Designing a minibinder against a Pseudomonas TetR family regulator

The target is a TetR family transcriptional regulator from Pseudomonas, possibly just one domain of the protein.

Target sequence: MAFDRTQQLEQALLAVIAAATKMGVSSDALCAEAVGGLMADRNWQWSLSEHKHGAADEIEEALTKYLLAGVAKSPPTYRESPLL

The starting design is a helical minibinder of 67 residues: SRYRRLLRRFDRVLEGASGVLSERDRRRFYRRLERIRGLSDEQRARFMVHLLRFVELFVEQMRRAAQ

In silico complex, binder last:
Amino acid sequence: MAFDRTQQLEQALLAVIAAATKMGVSSDALCAEAVGGLMADRNWQWSLSEHKHGAADEIEEALTKYLLAGVAKSPPTYRESPLL
Amino acid sequence: SRYRRLLRRFDRVLEGASGVLSERDRRRFYRRLERIRGLSDEQRARFMVHLLRFVELFVEQMRRAAQ
Repeated sequence: MAFDRTQQLEQALLAVIAAATKMGVSSDALCAEAVGGLMADRNWQWSLSEHKHGAADEIEEALTKYLLAGVAKSPPTYRESPLL
Repeated sequence: SRYRRLLRRFDRVLEGASGVLSERDRRRFYRRLERIRGLSDEQRARFMVHLLRFVELFVEQMRRAAQ
């Protein structure tokens, strides 16, 4: 119960990543743009430089969890020729 | 193996970007490899494709910011 907020924020971030991917936006590109903006101190009016490292860590962890779910369930790699 | 080739490329990308990456950035990226220790080589290779893409895009952002 004490960690409900943290879990809710992580689920929200994962859902945004998944939704962006469904809309045709690469999860890698989405998260790199977000983390790059934080770490370069881009002038987003709501962003706070003192929190950029923690925010970047959260985005990267969510991307990692998103990717791990995908690669753990992926079928074996196929080539165009079955002779391999 | 494909995973080992991708890991060598990952090492080269991080070394080549040392001018724009902090030690904290480098440790953070290498820490991601700990998450795939238990995966097969094929699964690790698939993860590395994504990690490489993410890091390359991030480095590009940091280089632009340094201009």

The site is mostly helical. One stretch of the target, from D28 to A40, mixes acidic residues with alanines, glycines, V35 and M39. Another presents the acidic D57, E60 and E61, followed by T64, L67, L68 and V71. The binder meets them with its second and third helices. All structures and binding effects here, however plausible, are computed predictions rather than measurements.

Each step mutates the current lead, the best design so far, and is compared with it. Mutated positions always belong to the binder.

What does R46->Q do? This third-helix arginine rests against target V71 and hydrogen-bonds to S74.

Prediction: Binding is expected to be about the same, so the starting design remains the lead. Glutamine keeps the hydrogen bond and loses V71, which suggests that neither the charge nor that contact matters much.

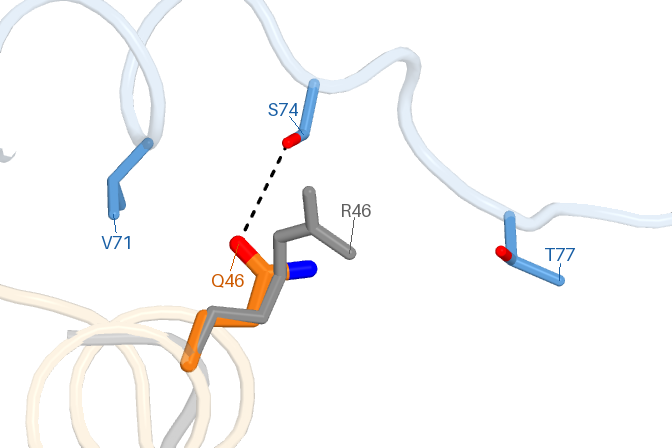
R46->Q near target V71, S74 and T77, with the old side chain gray, the new one orange and target residues blue. Throughout, dashed lines are the polar contacts of just the one model drawn; only those that persist from model to model count as bonds in the text.

How does R35->Y fare? On the second helix, R35 forms a salt bridge with target E61 and lies against T64 and L68.

Prediction: The variant is level by the score and is not kept. Tyrosine retains the packing and hydrogen-bonds to E61, so the salt bridge appears replaceable.

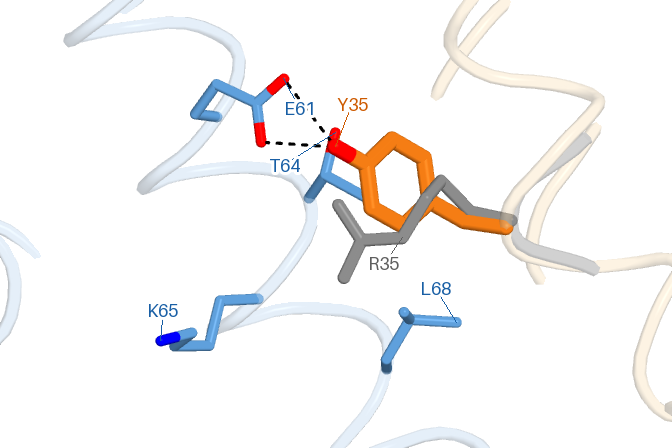
R35->Y beside target E61, T64, K65 and L68.

What about Q61->Y? Late in the third helix, Q61 hydrogen-bonds to target E33 and R42 and touches G36.

Prediction: This is expected to be a stronger binder and becomes the current lead. Tyrosine gives up the hydrogen bonds but spreads across target E33, G36, G37, A40 and R42, while binder M62 gains contact with A40. Glycines leave the helix backbone exposed, and a broad, flat ring probably suits that surface.

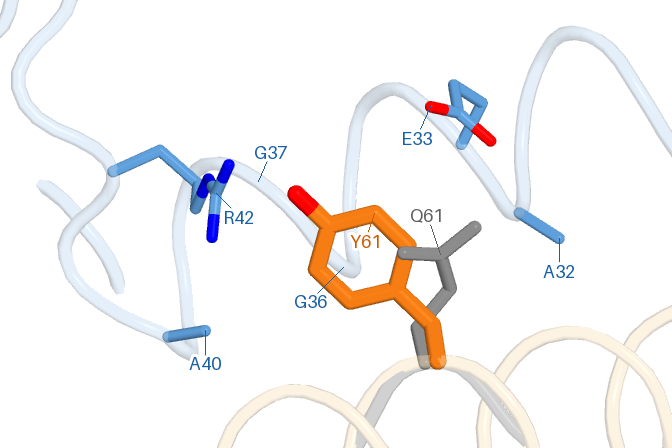
Q61->Y with target E33, G36, G37, A40 and R42.

What happens when Y61->H puts a smaller ring on that glycine patch?

Prediction: Binding is expected to be weaker, and tyrosine stays. Histidine hydrogen-bonds to target R42 and the G36 backbone but loses E33, G37 and A40. Coverage seems to count for more here than hydrogen bonding.

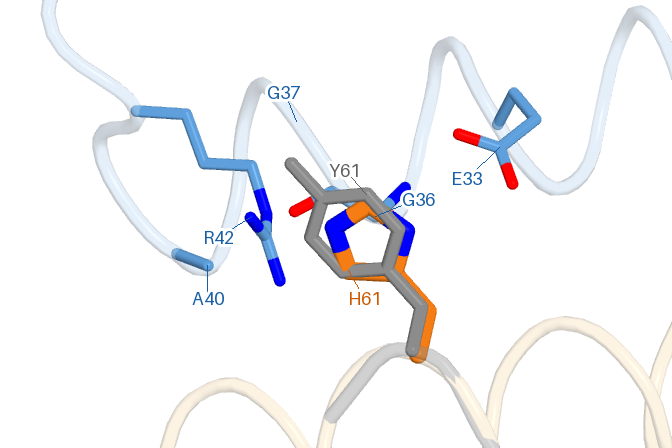
Y61->H with target E33, G36, G37, A40 and R42.

And Y61->L, which exchanges the same tyrosine for a branched, nonpolar side chain?

Prediction: It is less likely to bind, by the model, and is dropped. Leucine reaches only target E33, so hydrophobicity without the ring's length and flat face is apparently insufficient.

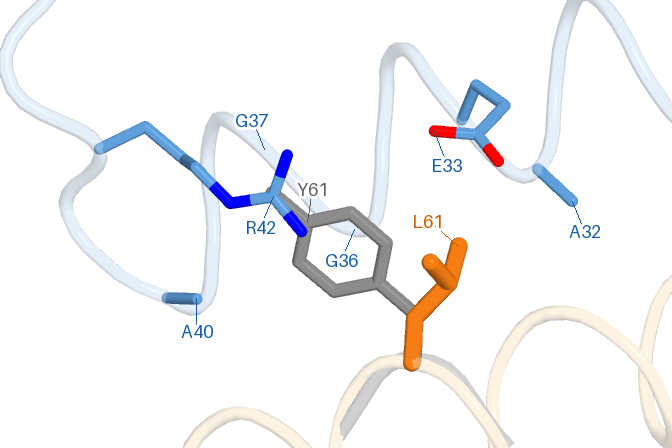
Y61->L with target E33, G36, G37, A40 and R42.

Next door, M62 sits against target M39 and A40. What does M62->F bring?

Prediction: Binding is expected to be far weaker, so methionine stays. Phenylalanine touches the same residues, and the contacts do not explain the loss. A rigid ring may fit poorly where a flexible chain can adapt.

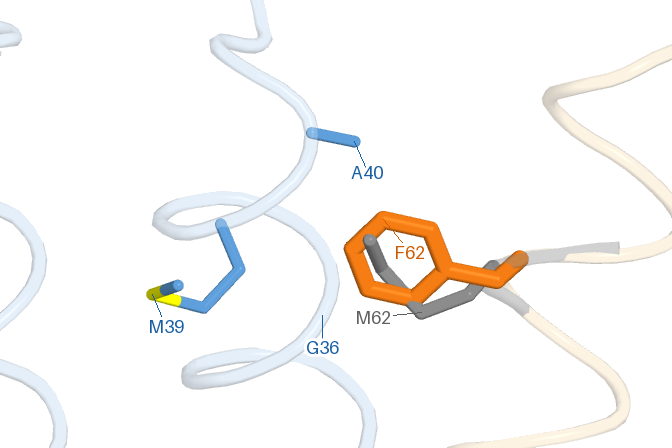
M62->F near target G36, M39 and A40.

How does R32->P + L39->K + F58->M compare? Second-helix R32 forms salt bridges with target E60 and E61, the loop residue L39 grazes target L68 and V71, and third-helix F58 covers target V35, G36 and M39.

Prediction: The design is about as likely to bind, by the model, and the lead is unchanged. Proline only brushes target T64, lysine skims L68, and methionine shifts to A32. The R32 salt bridges may be dispensable, although combined mutations can mask one another.

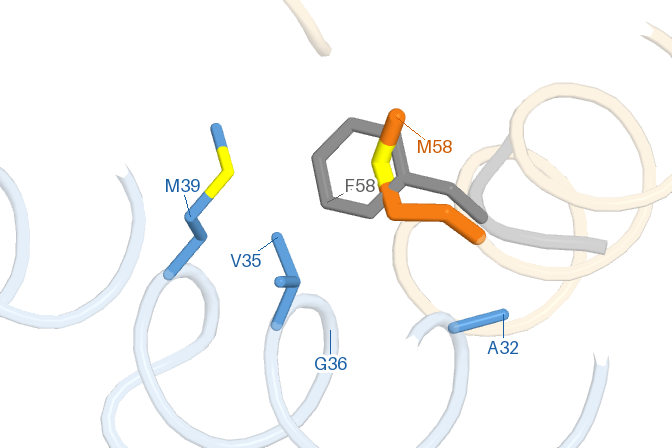
F58->M with target A32, V35, G36 and M39.

In the current lead, R46 makes only glancing contact with target V71, S74 and T77. What does R46->Y do?

Prediction: It ties by the score and is set aside. The ring settles against V71, but covering this edge of the site seems to add little.

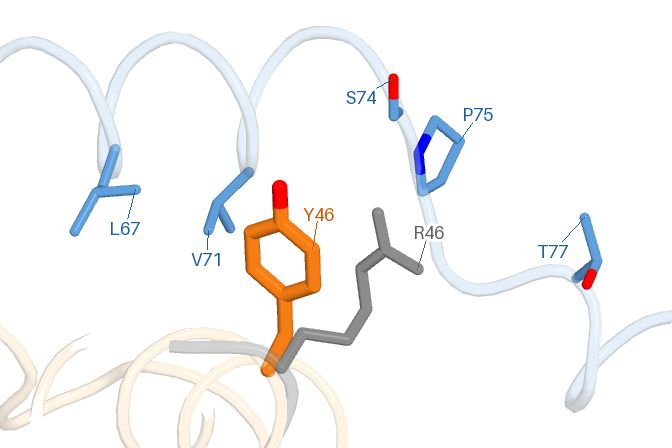
R46->Y near target L67, V71, S74 and T77.

What if R46->A removes most of that loosely engaged side chain?

Prediction: Binding is expected to be much the same, and arginine remains. Alanine merely grazes target V71. When large and small residues do equally well, the position probably contributes little.

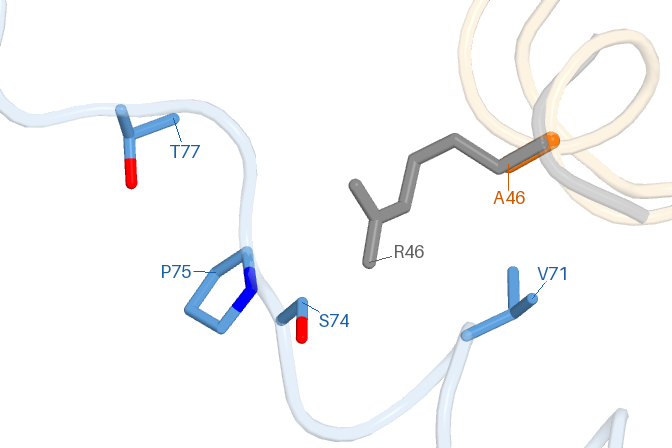
R46->A near target V71, S74, P75 and T77.

Third-helix L57 leans on target A29 and A32. How does L57->M fare?

Prediction: The variant is comparable by the score and is not adopted. Methionine keeps A29 and trades A32 for D28, apparently an even exchange.

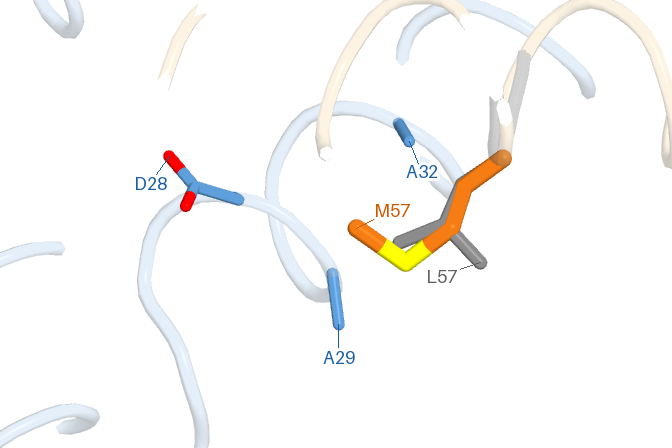
L57->M with target D28, A29 and A32.

What comes of R32->A + R46->E + Y61->H? These replace the arginine paired with target E60 and E61, the arginine near V71, and the ring on the glycine patch.

Prediction: This is expected to be a much weaker binder and is discarded. Alanine has no lasting contact, glutamate touches target V71, and histidine packs only against G36. Y61->H already hurts alone, but the drop is larger here, perhaps because the other mutations remove positive charge facing an acidic target.

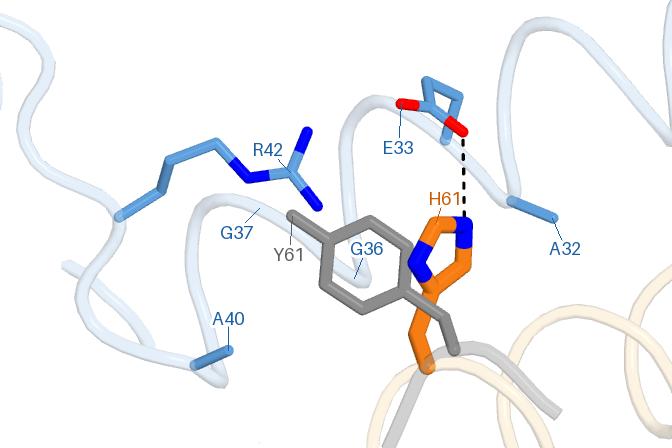
Y61->H with target E33, G36, G37, A40 and R42.

Now consider R35->H + F47->Y + F54->E. R35 pairs with target E61. On the third helix, F47 contacts target T64, L67 and L68, and F54 nestles among C31, A32, V35, E60 and L63. What is the result?

Prediction: The design is inferior by the score, so the lead holds. Histidine keeps only target T64, while tyrosine preserves the packing and adds a hydrogen bond to T64. Glutamate loses C31 and V35 and brings a negative charge close to E60. That is a plausible cause, though no variant isolates it.

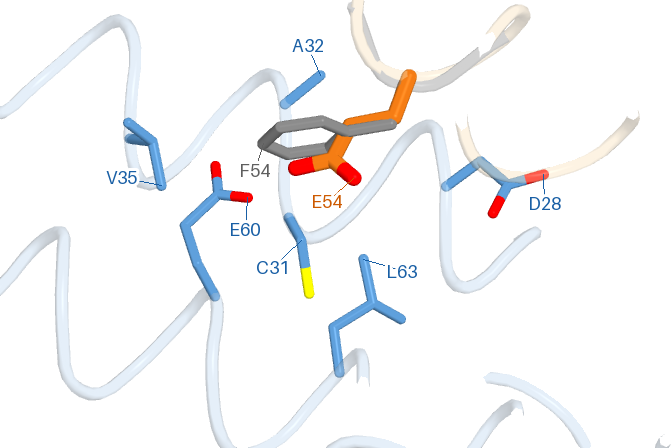
F54->E among target D28, C31, A32, V35, E60 and L63.

What does L57->F do where leucine meets the target's A29 and A32?

Prediction: Binding is expected to be similar, and leucine stays. The ring contacts only A29, so extra bulk seems to find nothing more to cover.

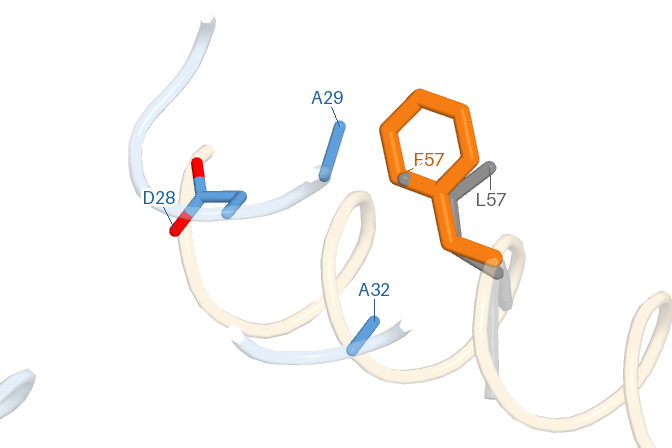
L57->F with target D28, A29 and A32.

F58->Y adds a hydroxyl to the ring lying over target V35, G36 and M39. Does that matter?

Prediction: The variant is more likely to bind, by the model, and takes over as the current lead. Tyrosine touches the same residues and shows no new hydrogen bond. Elsewhere, binder R28 gains target A56, while binder R32 loses its bridge to target E61 and binder Y61 loses A40. These contacts leave the gain unexplained.

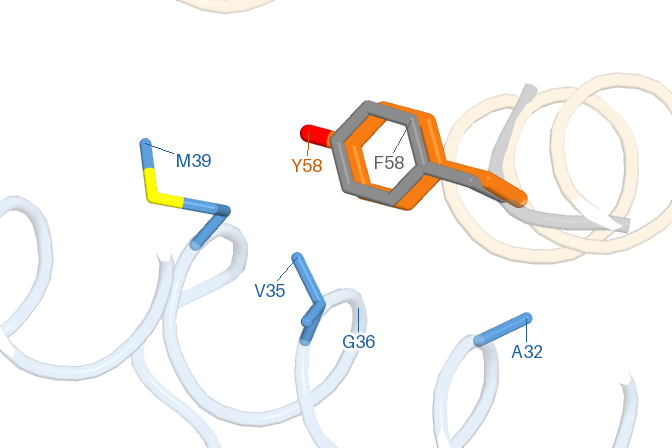
F58->Y with target A32, V35, G36 and M39.

How does this lead respond to R35->A, at the arginine that pairs with target E61 and rests on T64 and L68?

Prediction: Binding is expected to be essentially unchanged, and the mutation is not kept. Alanine hardly reaches T64 and L68, and binder R32 picks up a salt bridge with target D57. Again, R35 looks dispensable.

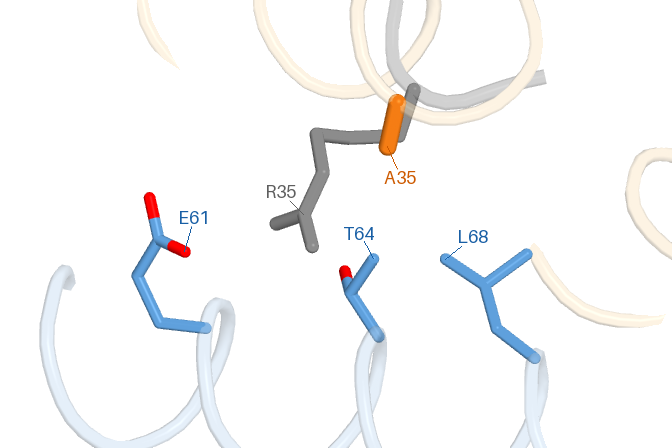
R35->A beside target E61, T64 and L68.

What does R46->Q do in this background, where the arginine hydrogen-bonds to target S74?

Prediction: It is on a par by the score, leaving the lead in place. Glutamine only skims V71 and S74, which suggests that this hydrogen bond is worth little.

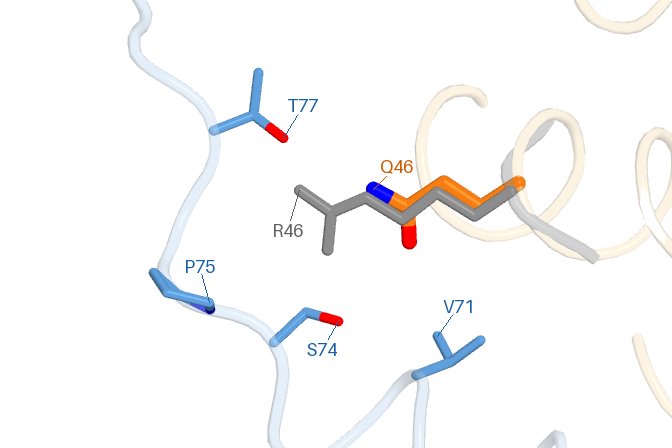
R46->Q near target V71, S74, P75 and T77.

What about R37->A + Y58->F + Y61->H? The loop residue R37 has no persistent target contact, Y58 covers target V35, G36 and M39, and Y61 covers E33, G36 and G37.

Prediction: The design is far less likely to bind, by the model, and is dropped. Alanine makes no steady contact either, and phenylalanine keeps the same neighbors. Histidine hydrogen-bonds to the backbone of target G36 and G37 but covers less surface. Both ring substitutions trail tyrosine in single-mutation comparisons, so their costs probably add up.

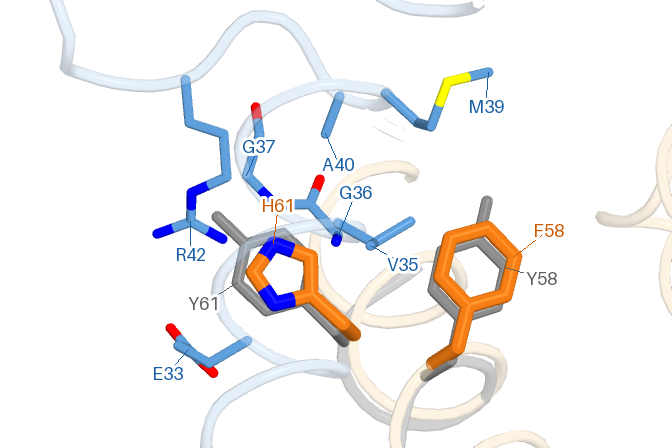
Y61->H and Y58->F with target E33, V35, G36, G37, M39 and R42.

How does G19->S + F29->I + R35->A fare? G19 lies in a loop with no steady target contact, second-helix F29 touches target E60, and R35 pairs with E61.

Prediction: Binding is expected to be stronger, and this becomes the current lead. Serine forms no stable contact, isoleucine and alanine only graze the target, and binder R32 gains contact with target L63. Since R35->A alone is neutral, the benefit probably involves G19->S or F29->I, perhaps through the binder's own fold. The contacts do not settle it.

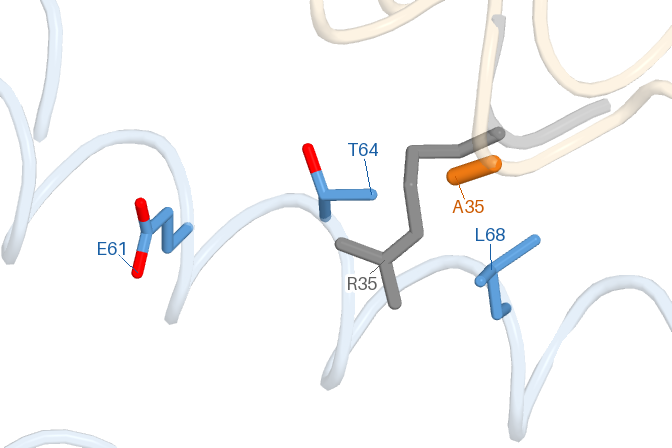
R35->A beside target E61, T64 and L68.

That design is the overall best, carrying G19->S + F29->I + R35->A + F58->Y + Q61->Y. It is far superior to the start by the score, and its interface is modelled with confidence.

Final sequence: SRYRRLLRRFDRVLEGASSVLSERDRRRIYRRLEAIRGLSDEQRARFMVHLLRFVELYVEYMRRAAQ

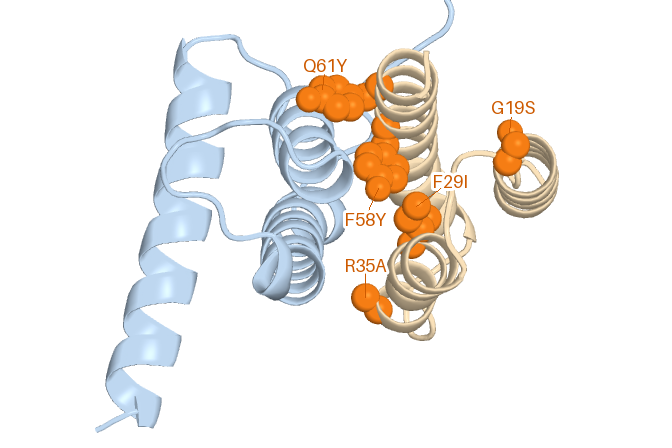
The final complex, with the target pale blue, the binder pale orange and side chains that differ from the start as orange spheres.

For this target, the predictions favor a third helix that lays aromatic rings along the site. Tyrosine is preferred at binder position 61, over the target's glycines, and at 58, over V35, G36 and M39, with flexible methionine at 62. Binder F47 and F54 cover the nonpolar surface around target L67 and L63, though neither is tested alone. Binder H50 hydrogen-bonds to target D28, and R28 and R32 complement the acidic E60.

Positions 35, 46 and 57 tolerate the single substitutions tried. The predictions argue against smaller side chains at 61, even ones that hydrogen-bond, against phenylalanine at 62 and, more tentatively, against a negative charge at 54.